# A nanobody against ribonuclease VapC

The surface of ribonuclease VapC that this nanobody covers is built mostly from helices, with a few adjoining loops. It mixes leucines and small polar residues with arginines and acidic side chains.

The bacterial target's sequence: MIAYVDSSVLLRKVLRQPGSLREWTAVGTGVASALAETECLRTLDRLRLRAGLSDQELARRRQTVFRLLESLEVVEVTAPVLARAAQPLPTELGTLDAIHLATALLWREHRGDDIVMATHDVSLARAARACGLTVVGASGA

The starting nanobody's sequence: QLQLVESGGGLVQAGGSMRLSCAASRNIDFAEYGWHRQAPGKQRELVAKIVLDDTSYADSVKGRFTISRDNTKNTVYLQMNSLKVEDTAVYYCAALDVFRDLSYWGQGTQVTVSS

The predicted pose of the binder on its target:
Amino acid sequence: MIAYVDSSVLLRKVLRQPGSLREWTAVGTGVASALAETECLRTLDRLRLRAGLSDQELARRRQTVFRLLESLEVVEVTAPVLARAAQPLPTELGTLDAIHLATALLWREHRGDDIVMATHDVSLARAARACGLTVVGASGA
Amino acid sequence: QLQLVESGGGLVQAGGSMRLSCAASRNIDFAEYGWHRQAPGKQRELVAKIVLDDTSYADSVKGRFTISRDNTKNTVYLQMNSLKVEDTAVYYCAALDVFRDLSYWGQGTQVTVSS
Repeated sequence: MIAYVDSSVLLRKVLRQPGSLREWTAVGTGVASALAETECLRTLDRLRLRAGLSDQELARRRQTVFRLLESLEVVEVTAPVLARAAQPLPTELGTLDAIHLATALLWREHRGDDIVMATHDVSLARAARACGLTVVGASGA
Repeated sequence: QLQLVESGGGLVQAGGSMRLSCAASRNIDFAEYGWHRQAPGKQRELVAKIVLDDTSYADSVKGRFTISRDNTKNTVYLQMNSLKVEDTAVYYCAALDVFRDLSYWGQGTQVTVSS
């Protein structure tokens, strides 16, 4: 399948958390925003400061982020993406989630292919469904 | 709206034990959970925190208190052993969503340790 993956999906894999996306191996083409790199690295930095990850462990987790992103089609945060994220949305979203949603919607429009939203975030899942996207990773949202 | 609800507080004799619970209304991926306390006339102080599997404690409670979490129940616990009168305070549960950098607080539960 073609799936857009947000930072929540990537971070569960990077940090080996329970409930990682089961559909990951079914993703033939993965799409992500360039925003995801920043979100993942900022979260790792917060975890270093709060949990005291060793320099070695931090380096391993950062390397995993870069390797995951190399396997994905990374879409830049362009002016059209930002303009689309600024439009009224069918459900409430924060700015960063709105950028994720806009990126997925514009990718679908430009490629003419359906794309699945892969996210563990309940608000993003709800908004994506309201825009007609199939969602995986947020059961019960 | 994420809600944190503390329970388990009450009256206990010095030397006794008590377990506080903090139930979150939904899961927070990558959360830092903390227990804070505020005694009458004192500043609120961090007692214990947990991020992933890392725990830390205030010196005044090390060896007596244990923080733990059950991700299947979205619940964080504070096991308090060998309680002292000085442990009397309102205990607050706090959560930091590390990914979103957002903080949440419970309403607090009273713990009273009598001699």

Residues are numbered sequentially along each chain, not by an antibody scheme. Every mutation is in the binder, whose antigen-binding loops are CDR1, CDR2 and CDR3, and each trial is made from and compared with the best design so far. All structures and changes in binding described here are computed, not measured.

## CDR2 and CDR3 on nonpolar and acidic surfaces

Trial 1. Can Leu52Gln be regarded as beneficial for engaging the target?

Prediction: No, it makes little difference, and Leu52 stays. This CDR2 leucine rests against target Leu47, whereas glutamine only grazes target Gln17. That one nonpolar contact appears dispensable.

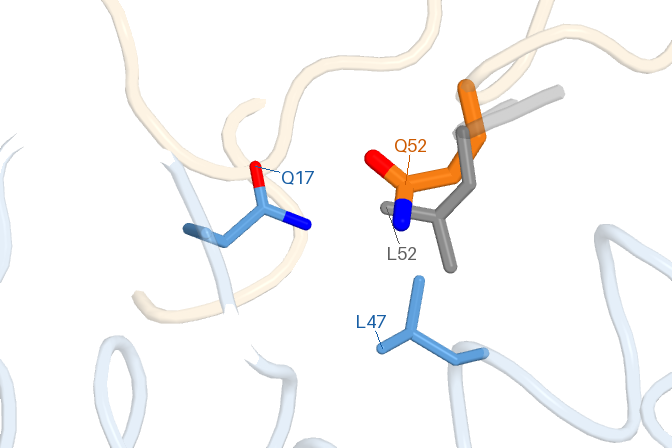
Leu52Gln beside target Gln17 and Leu47, with the old side chain in gray, the new one in orange and target residues in blue. Dashes in these pictures mark polar contacts in a single prediction; the description keeps to bonds found in a majority of the models.

Trial 2. Is Arg100Phe expected to make the nanobody bind better?

Prediction: No, it binds worse. Arg100 in CDR3 forms salt bridges with target Asp97 and Asp121. The variant cannot be placed reliably, but an uncharged ring cannot pair with those acids, which probably explains the loss.

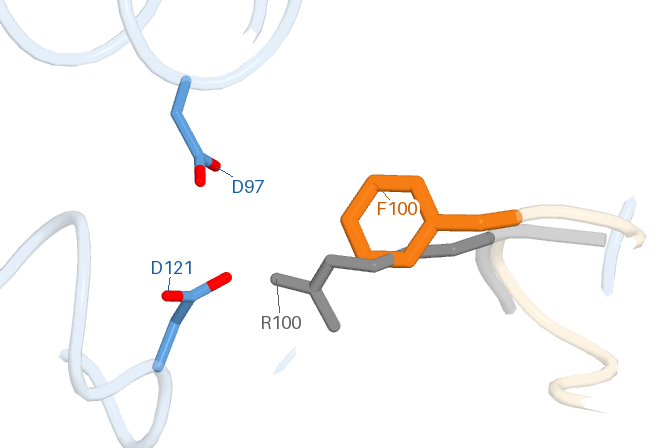
Arg100Phe with target Asp97 and Asp121.

Trial 3. Do Phe99Glu and Arg100His together compromise recognition of the target?

Prediction: Yes, recognition suffers. Binder Phe99 lies against target Ser7, Leu11 and Glu39, and its backbone hydrogen-bonds to target Arg46. The new contacts are uncertain. Glutamate could repel target Glu39, and a shorter, mostly neutral histidine is a poor substitute for arginine in salt bridges, so either mutation could be responsible.

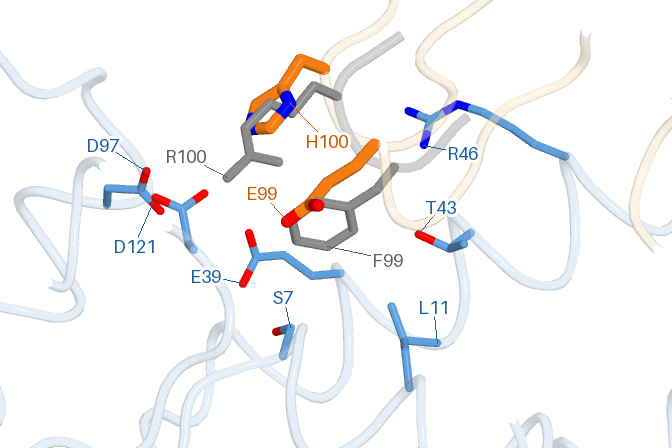
Phe99Glu and Arg100His laid onto the earlier design's pose, near target Leu11, Glu39, Arg46, Asp97 and Asp121.

## CDR1 and CDR2 around target Arg12, Leu47 and Ala51

Trial 4. Does Asn27Gln benefit engagement of the target?

Prediction: No, it is inconsequential and is not kept. Binder Asn27 only brushes target Arg12. The longer glutamine also reaches target Pro18, but both contacts are marginal.

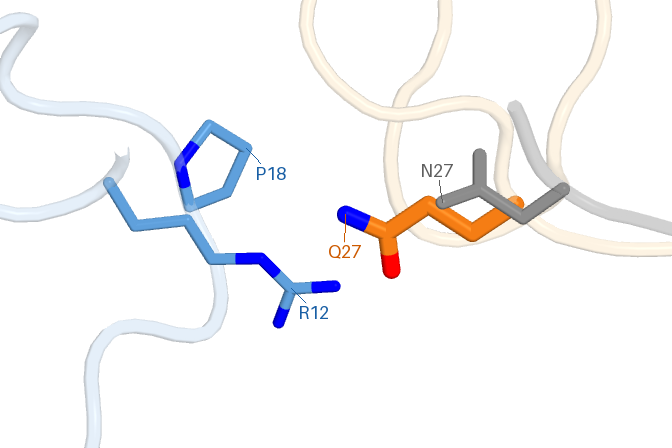
Asn27Gln near target Arg12 and Pro18.

Trial 5. Does Leu52His raise predicted binding?

Prediction: No, binding falls. Leucine contacts target Leu47, while the histidine variant has no dependable modelled position. Since glutamine is tolerated here, the trouble may be histidine's rigid ring more than the loss of leucine.

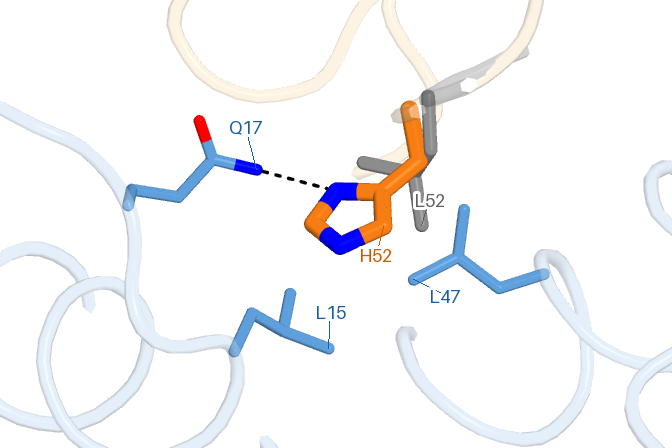
Leu52His among target Leu15, Gln17 and Leu47.

Trial 6. Does Asp29Tyr impair recognition of the target?

Prediction: Yes, recognition is impaired. Asp29 in CDR1 forms a salt bridge with target Arg12. Where the tyrosine would sit is unclear, but it lacks the negative charge that this pairing needs.

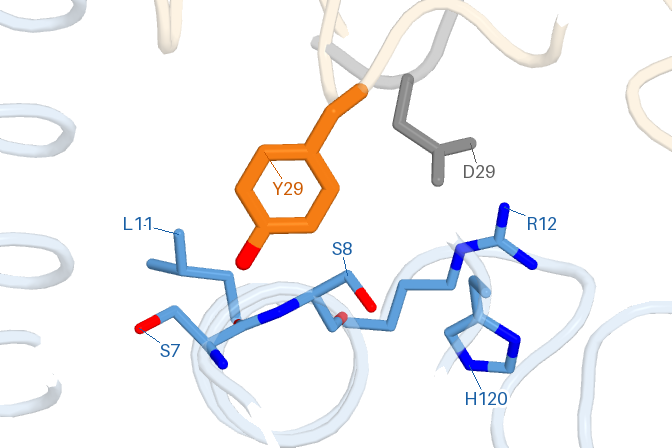
Asp29Tyr with target Ser7, Ser8, Leu11, Arg12 and His120.

Trial 7. Can Lys49Tyr with Asp54Ile be considered helpful for engaging the target?

Prediction: No, the pair is detrimental. In CDR2, Lys49 lightly touches target Arg50, and Asp54 skims target Ala51 and Gly52. These faint contacts do not explain the loss, and the variant's placement is uncertain. The starting sequence remains the best design so far.

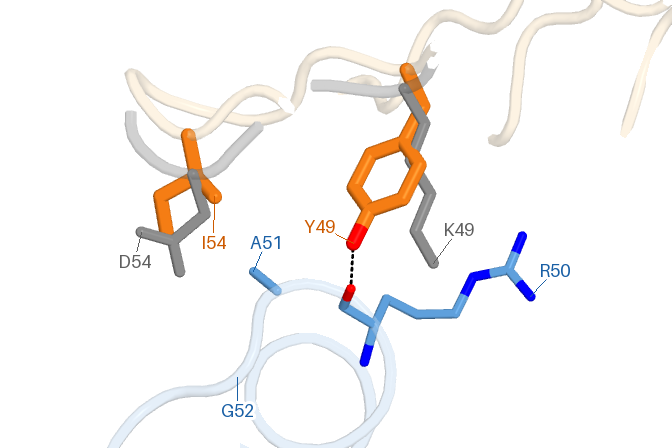
Lys49Tyr and Asp54Ile beside target Arg50, Ala51 and Gly52.

## CDR3 and CDR1 along the arginine-bearing helices

Trial 8. Does Leu96Tyr strengthen the modelled binding?

Prediction: Yes, binding rises greatly, and this becomes the best design so far. Both leucine and tyrosine at this CDR3 position lie against target Arg50. An aromatic ring can offer arginine a broad face and a cation–π attraction, a plausible reason for the gain with an unchanged partner.

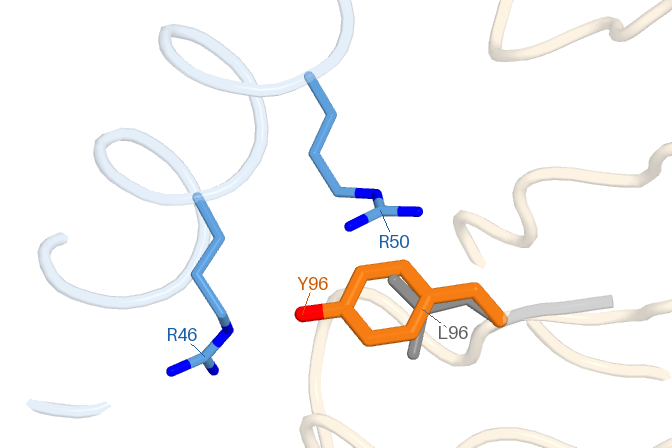
Leu96Tyr with target Arg46 and Arg50.

Trial 9. Is recognition compromised by Asp29Tyr together with Tyr96Ala?

Prediction: Yes, severely. The binder gives up both the charge that pairs with target Arg12 and the ring that covers target Arg50, and no trustworthy arrangement emerges. Both losses probably matter, though this trial cannot apportion them.

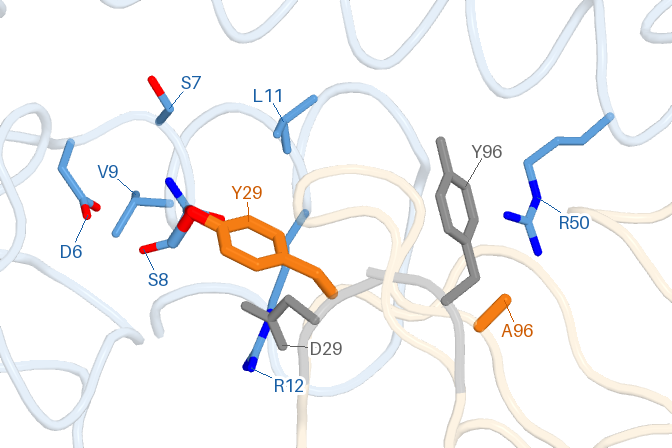
Asp29Tyr and Tyr96Ala with target residues including Ser8, Leu11, Arg12 and Arg50.

Trial 10. Is Phe30Glu beneficial for engagement of the target?

Prediction: No, it is strongly detrimental. Phe30 in CDR1 nestles among target Leu11, Arg12, Leu15 and Gln17. Glutamate's position is unresolved, but burying a charge against leucines is likely to be costly, even with an arginine nearby.

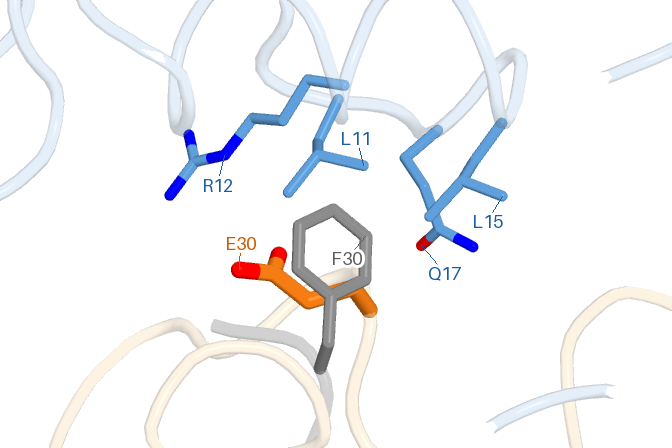
Phe30Glu among target Leu11, Arg12, Leu15 and Gln17.

Trial 11. Is the nanobody predicted to bind better with Asp29Gln?

Prediction: No, it binds worse. Glutamine touches target Ser8 and Arg12 and hydrogen-bonds to the backbone of that serine, while binder Glu32 gains contact with target Arg50. These additions apparently fail to repay the lost salt bridge to target Arg12.

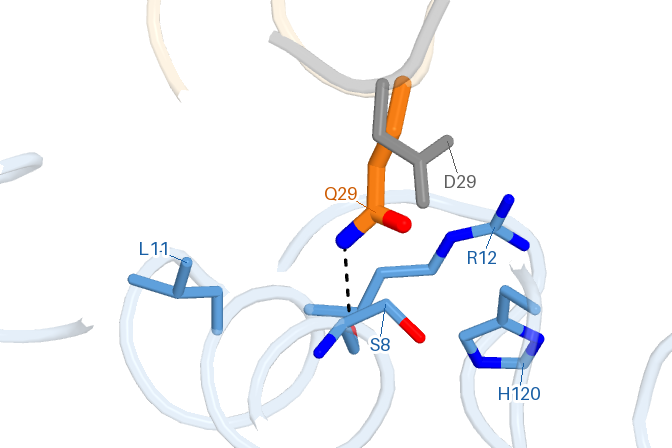
Asp29Gln near target Ser8, Leu11, Arg12 and His120.

Trial 12. Do Asn27Tyr and Phe99Tyr compromise recognition of the target?

Prediction: No, recognition improves, and both are carried forward. Binder Tyr99 keeps phenylalanine's contacts and adds a hydrogen bond to target Glu39, while Tyr27, like the asparagine, only grazes target Arg12. Binder Glu32 also settles against target Arg50. The new hydrogen bond is a reasonable explanation, but neither mutation is tested alone.

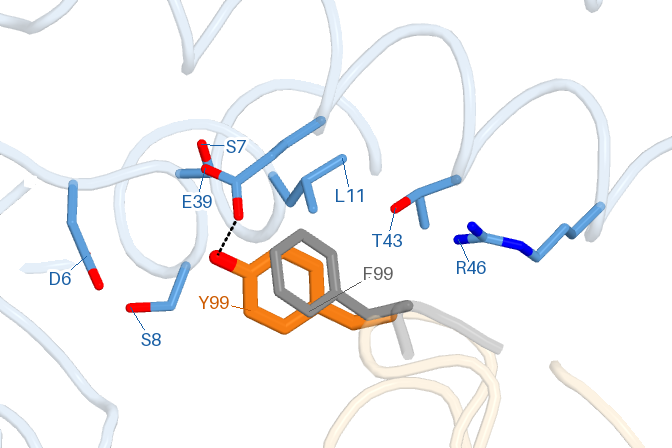
Phe99Tyr with target residues including Ser7, Leu11, Glu39 and Arg46.

Trial 13. Can Tyr96Asp with Tyr99Thr be regarded as an aid to engagement?

Prediction: No, the combination is highly detrimental. Binder Asp96 stays against target Arg50 and forms a salt bridge with it, and binder Val51 and Val98 also pick up that arginine. However, the small Thr99 scarcely reaches target Leu11, Thr43 and Arg46, and the hydrogen bonds to target Glu39 and Arg46 disappear. A new charge pair seems unable to compensate for removing both rings.

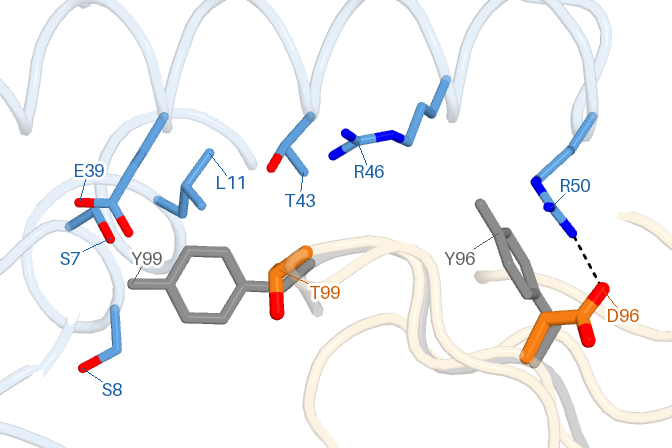
Tyr96Asp and Tyr99Thr with target residues including Leu11, Glu39, Thr43, Arg46 and Arg50.

Trial 14. Does Asp29Tyr alone improve computed binding in the best design so far?

Prediction: No, binding drops sharply. Here the tyrosine lies against target Arg12 and Gln17 and hydrogen-bonds to the backbone of target Gln17 and Pro18. As with glutamine, the salt bridge is gone, which suggests that charge matters more at this position than added neutral contacts.

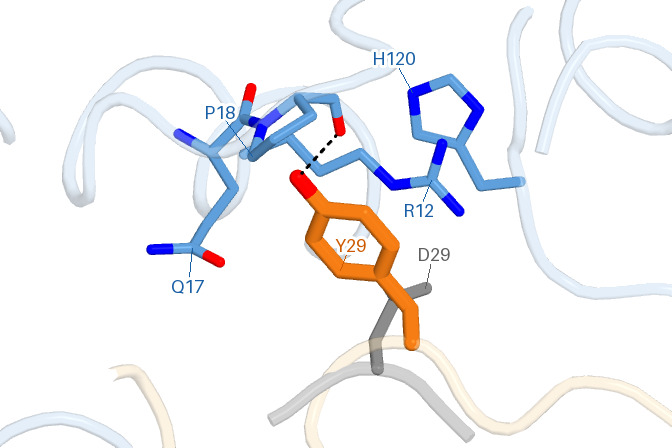
Asp29Tyr beside target Arg12, Gln17, Pro18 and His120.

Trial 15. Does Tyr99His harm recognition of the target?

Prediction: No, recognition is about the same, and Tyr99 stays. Histidine hydrogen-bonds to target Ser7 in place of Glu39, sits against target Ser7, Ser8 and Leu11, and preserves the backbone bond to target Arg46. Either polar ring seems to suit this partly polar site.

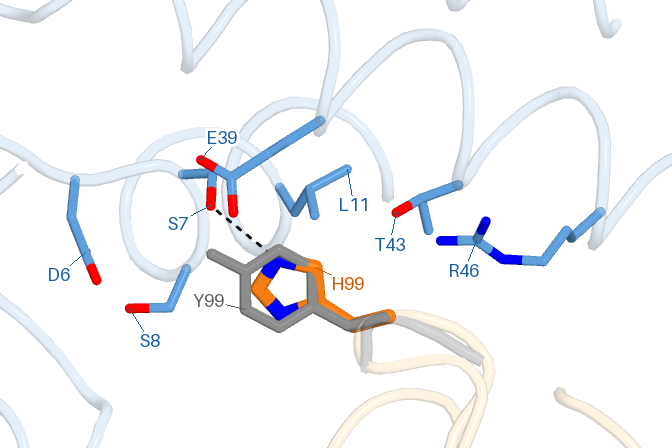
Tyr99His with target residues including Ser7, Ser8, Leu11, Glu39 and Arg46.

## The target stretch from Arg46 to Gly52

Trial 16. Can Val98Leu be counted as beneficial for engaging the target?

Prediction: Yes, it is beneficial and joins the best design so far. Both residues contact target Arg46 and Leu47 and make a backbone hydrogen bond to that arginine. The longer leucine may fill the space more snugly. Elsewhere, binder Asp54 gains a hydrogen bond to the backbone of target Gly52.

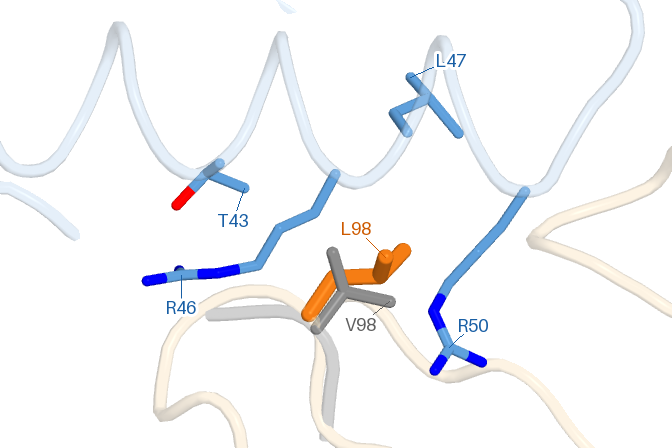
Val98Leu beside target Thr43, Arg46, Leu47 and Arg50.

Trial 17. Are Asp54Leu and Leu98Val together expected to tighten binding?

Prediction: No, binding is much worse. Binder Leu54 still rests on target Ala51 but loses aspartate's hydrogen bond to target Gly52. Val98 keeps the same partners as leucine while undoing the previous mutation. That reversal probably accounts for part of the drop, but the contacts do not fully explain its size.

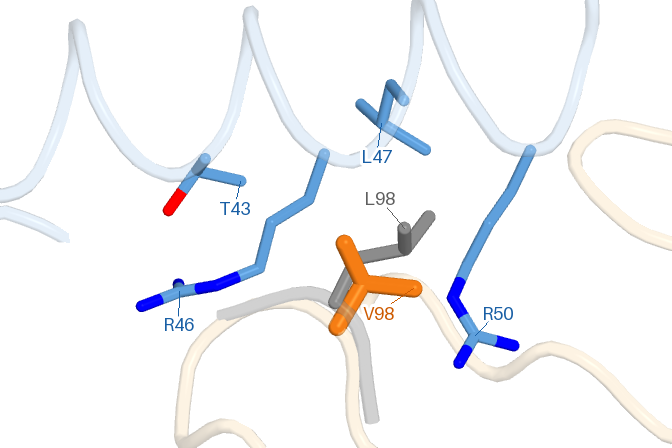
Leu98Val beside target Thr43, Arg46, Leu47 and Arg50.

Trial 18. Do Asp54Ile and Thr55Ile compromise recognition of the target?

Prediction: No, recognition improves, and both are kept. Binder Ile54 rests on target Ala51 without the hydrogen bond to target Gly52, and position 55 has no lasting target contact before or after. Binder Phe30 gains contact with target Ser8, and binder Leu52 with target Leu15, hinting at a small shift in fit. Neither mutation can be credited alone, and Asp54Ile also appears in the unfavorable pair of trial 7.

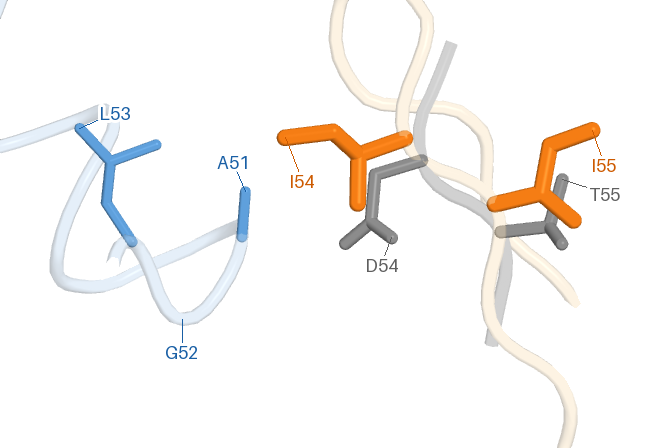
Asp54Ile and Thr55Ile near target Ala51, Gly52 and Leu53.

## The whole interface

The best design overall comes from trial 18 and carries Asn27Tyr, Asp54Ile, Thr55Ile, Leu96Tyr, Val98Leu and Phe99Tyr. It is predicted to bind far better than the starting design, and its interface is modelled with confidence.

Its sequence: QLQLVESGGGLVQAGGSMRLSCAASRYIDFAEYGWHRQAPGKQRELVAKIVLDIISYADSVKGRFTISRDNTKNTVYLQMNSLKVEDTAVYYCAAYDLYRDLSYWGQGTQVTVSS

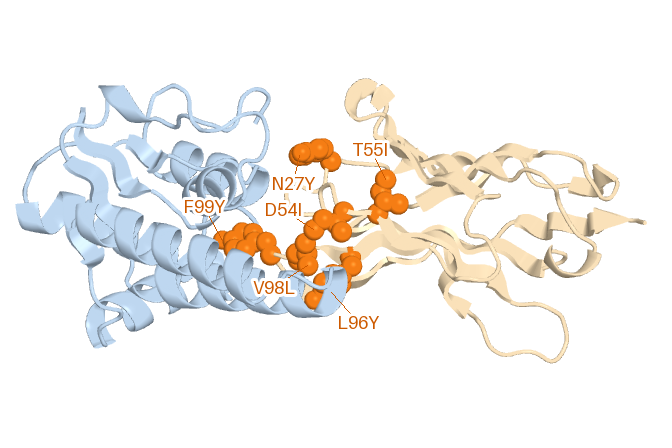
The whole complex, with the target in pale blue, the binder in pale orange and the side chains that differ from the start as orange spheres.

The predictions favor a binder that matches the target's charges, with Asp29 facing target Arg12 and Arg100 facing target Asp97 and Asp121. Binder Glu32 also pairs with target Arg50, although no trial tests it.

They also favor aromatic rings along the helices: Phe30 against target Leu11 and Leu15, Tyr96 against target Arg46 and Arg50, and a hydrogen-bonding ring, tyrosine or histidine, at binder position 99 near target Ser7 and Glu39. Leucine is preferred to valine at binder position 98. Isoleucines at binder positions 54 and 55 are supported only as a pair, while positions 27 and 52 tolerate glutamine.

The predictions argue against neutral replacements for binder Asp29 or Arg100, even ones that add contacts, and against glutamate at binder position 30 or histidine at 52. Small or acidic residues in place of the binder's rings at 96 and 99 also look best avoided, though they are tested only in combinations.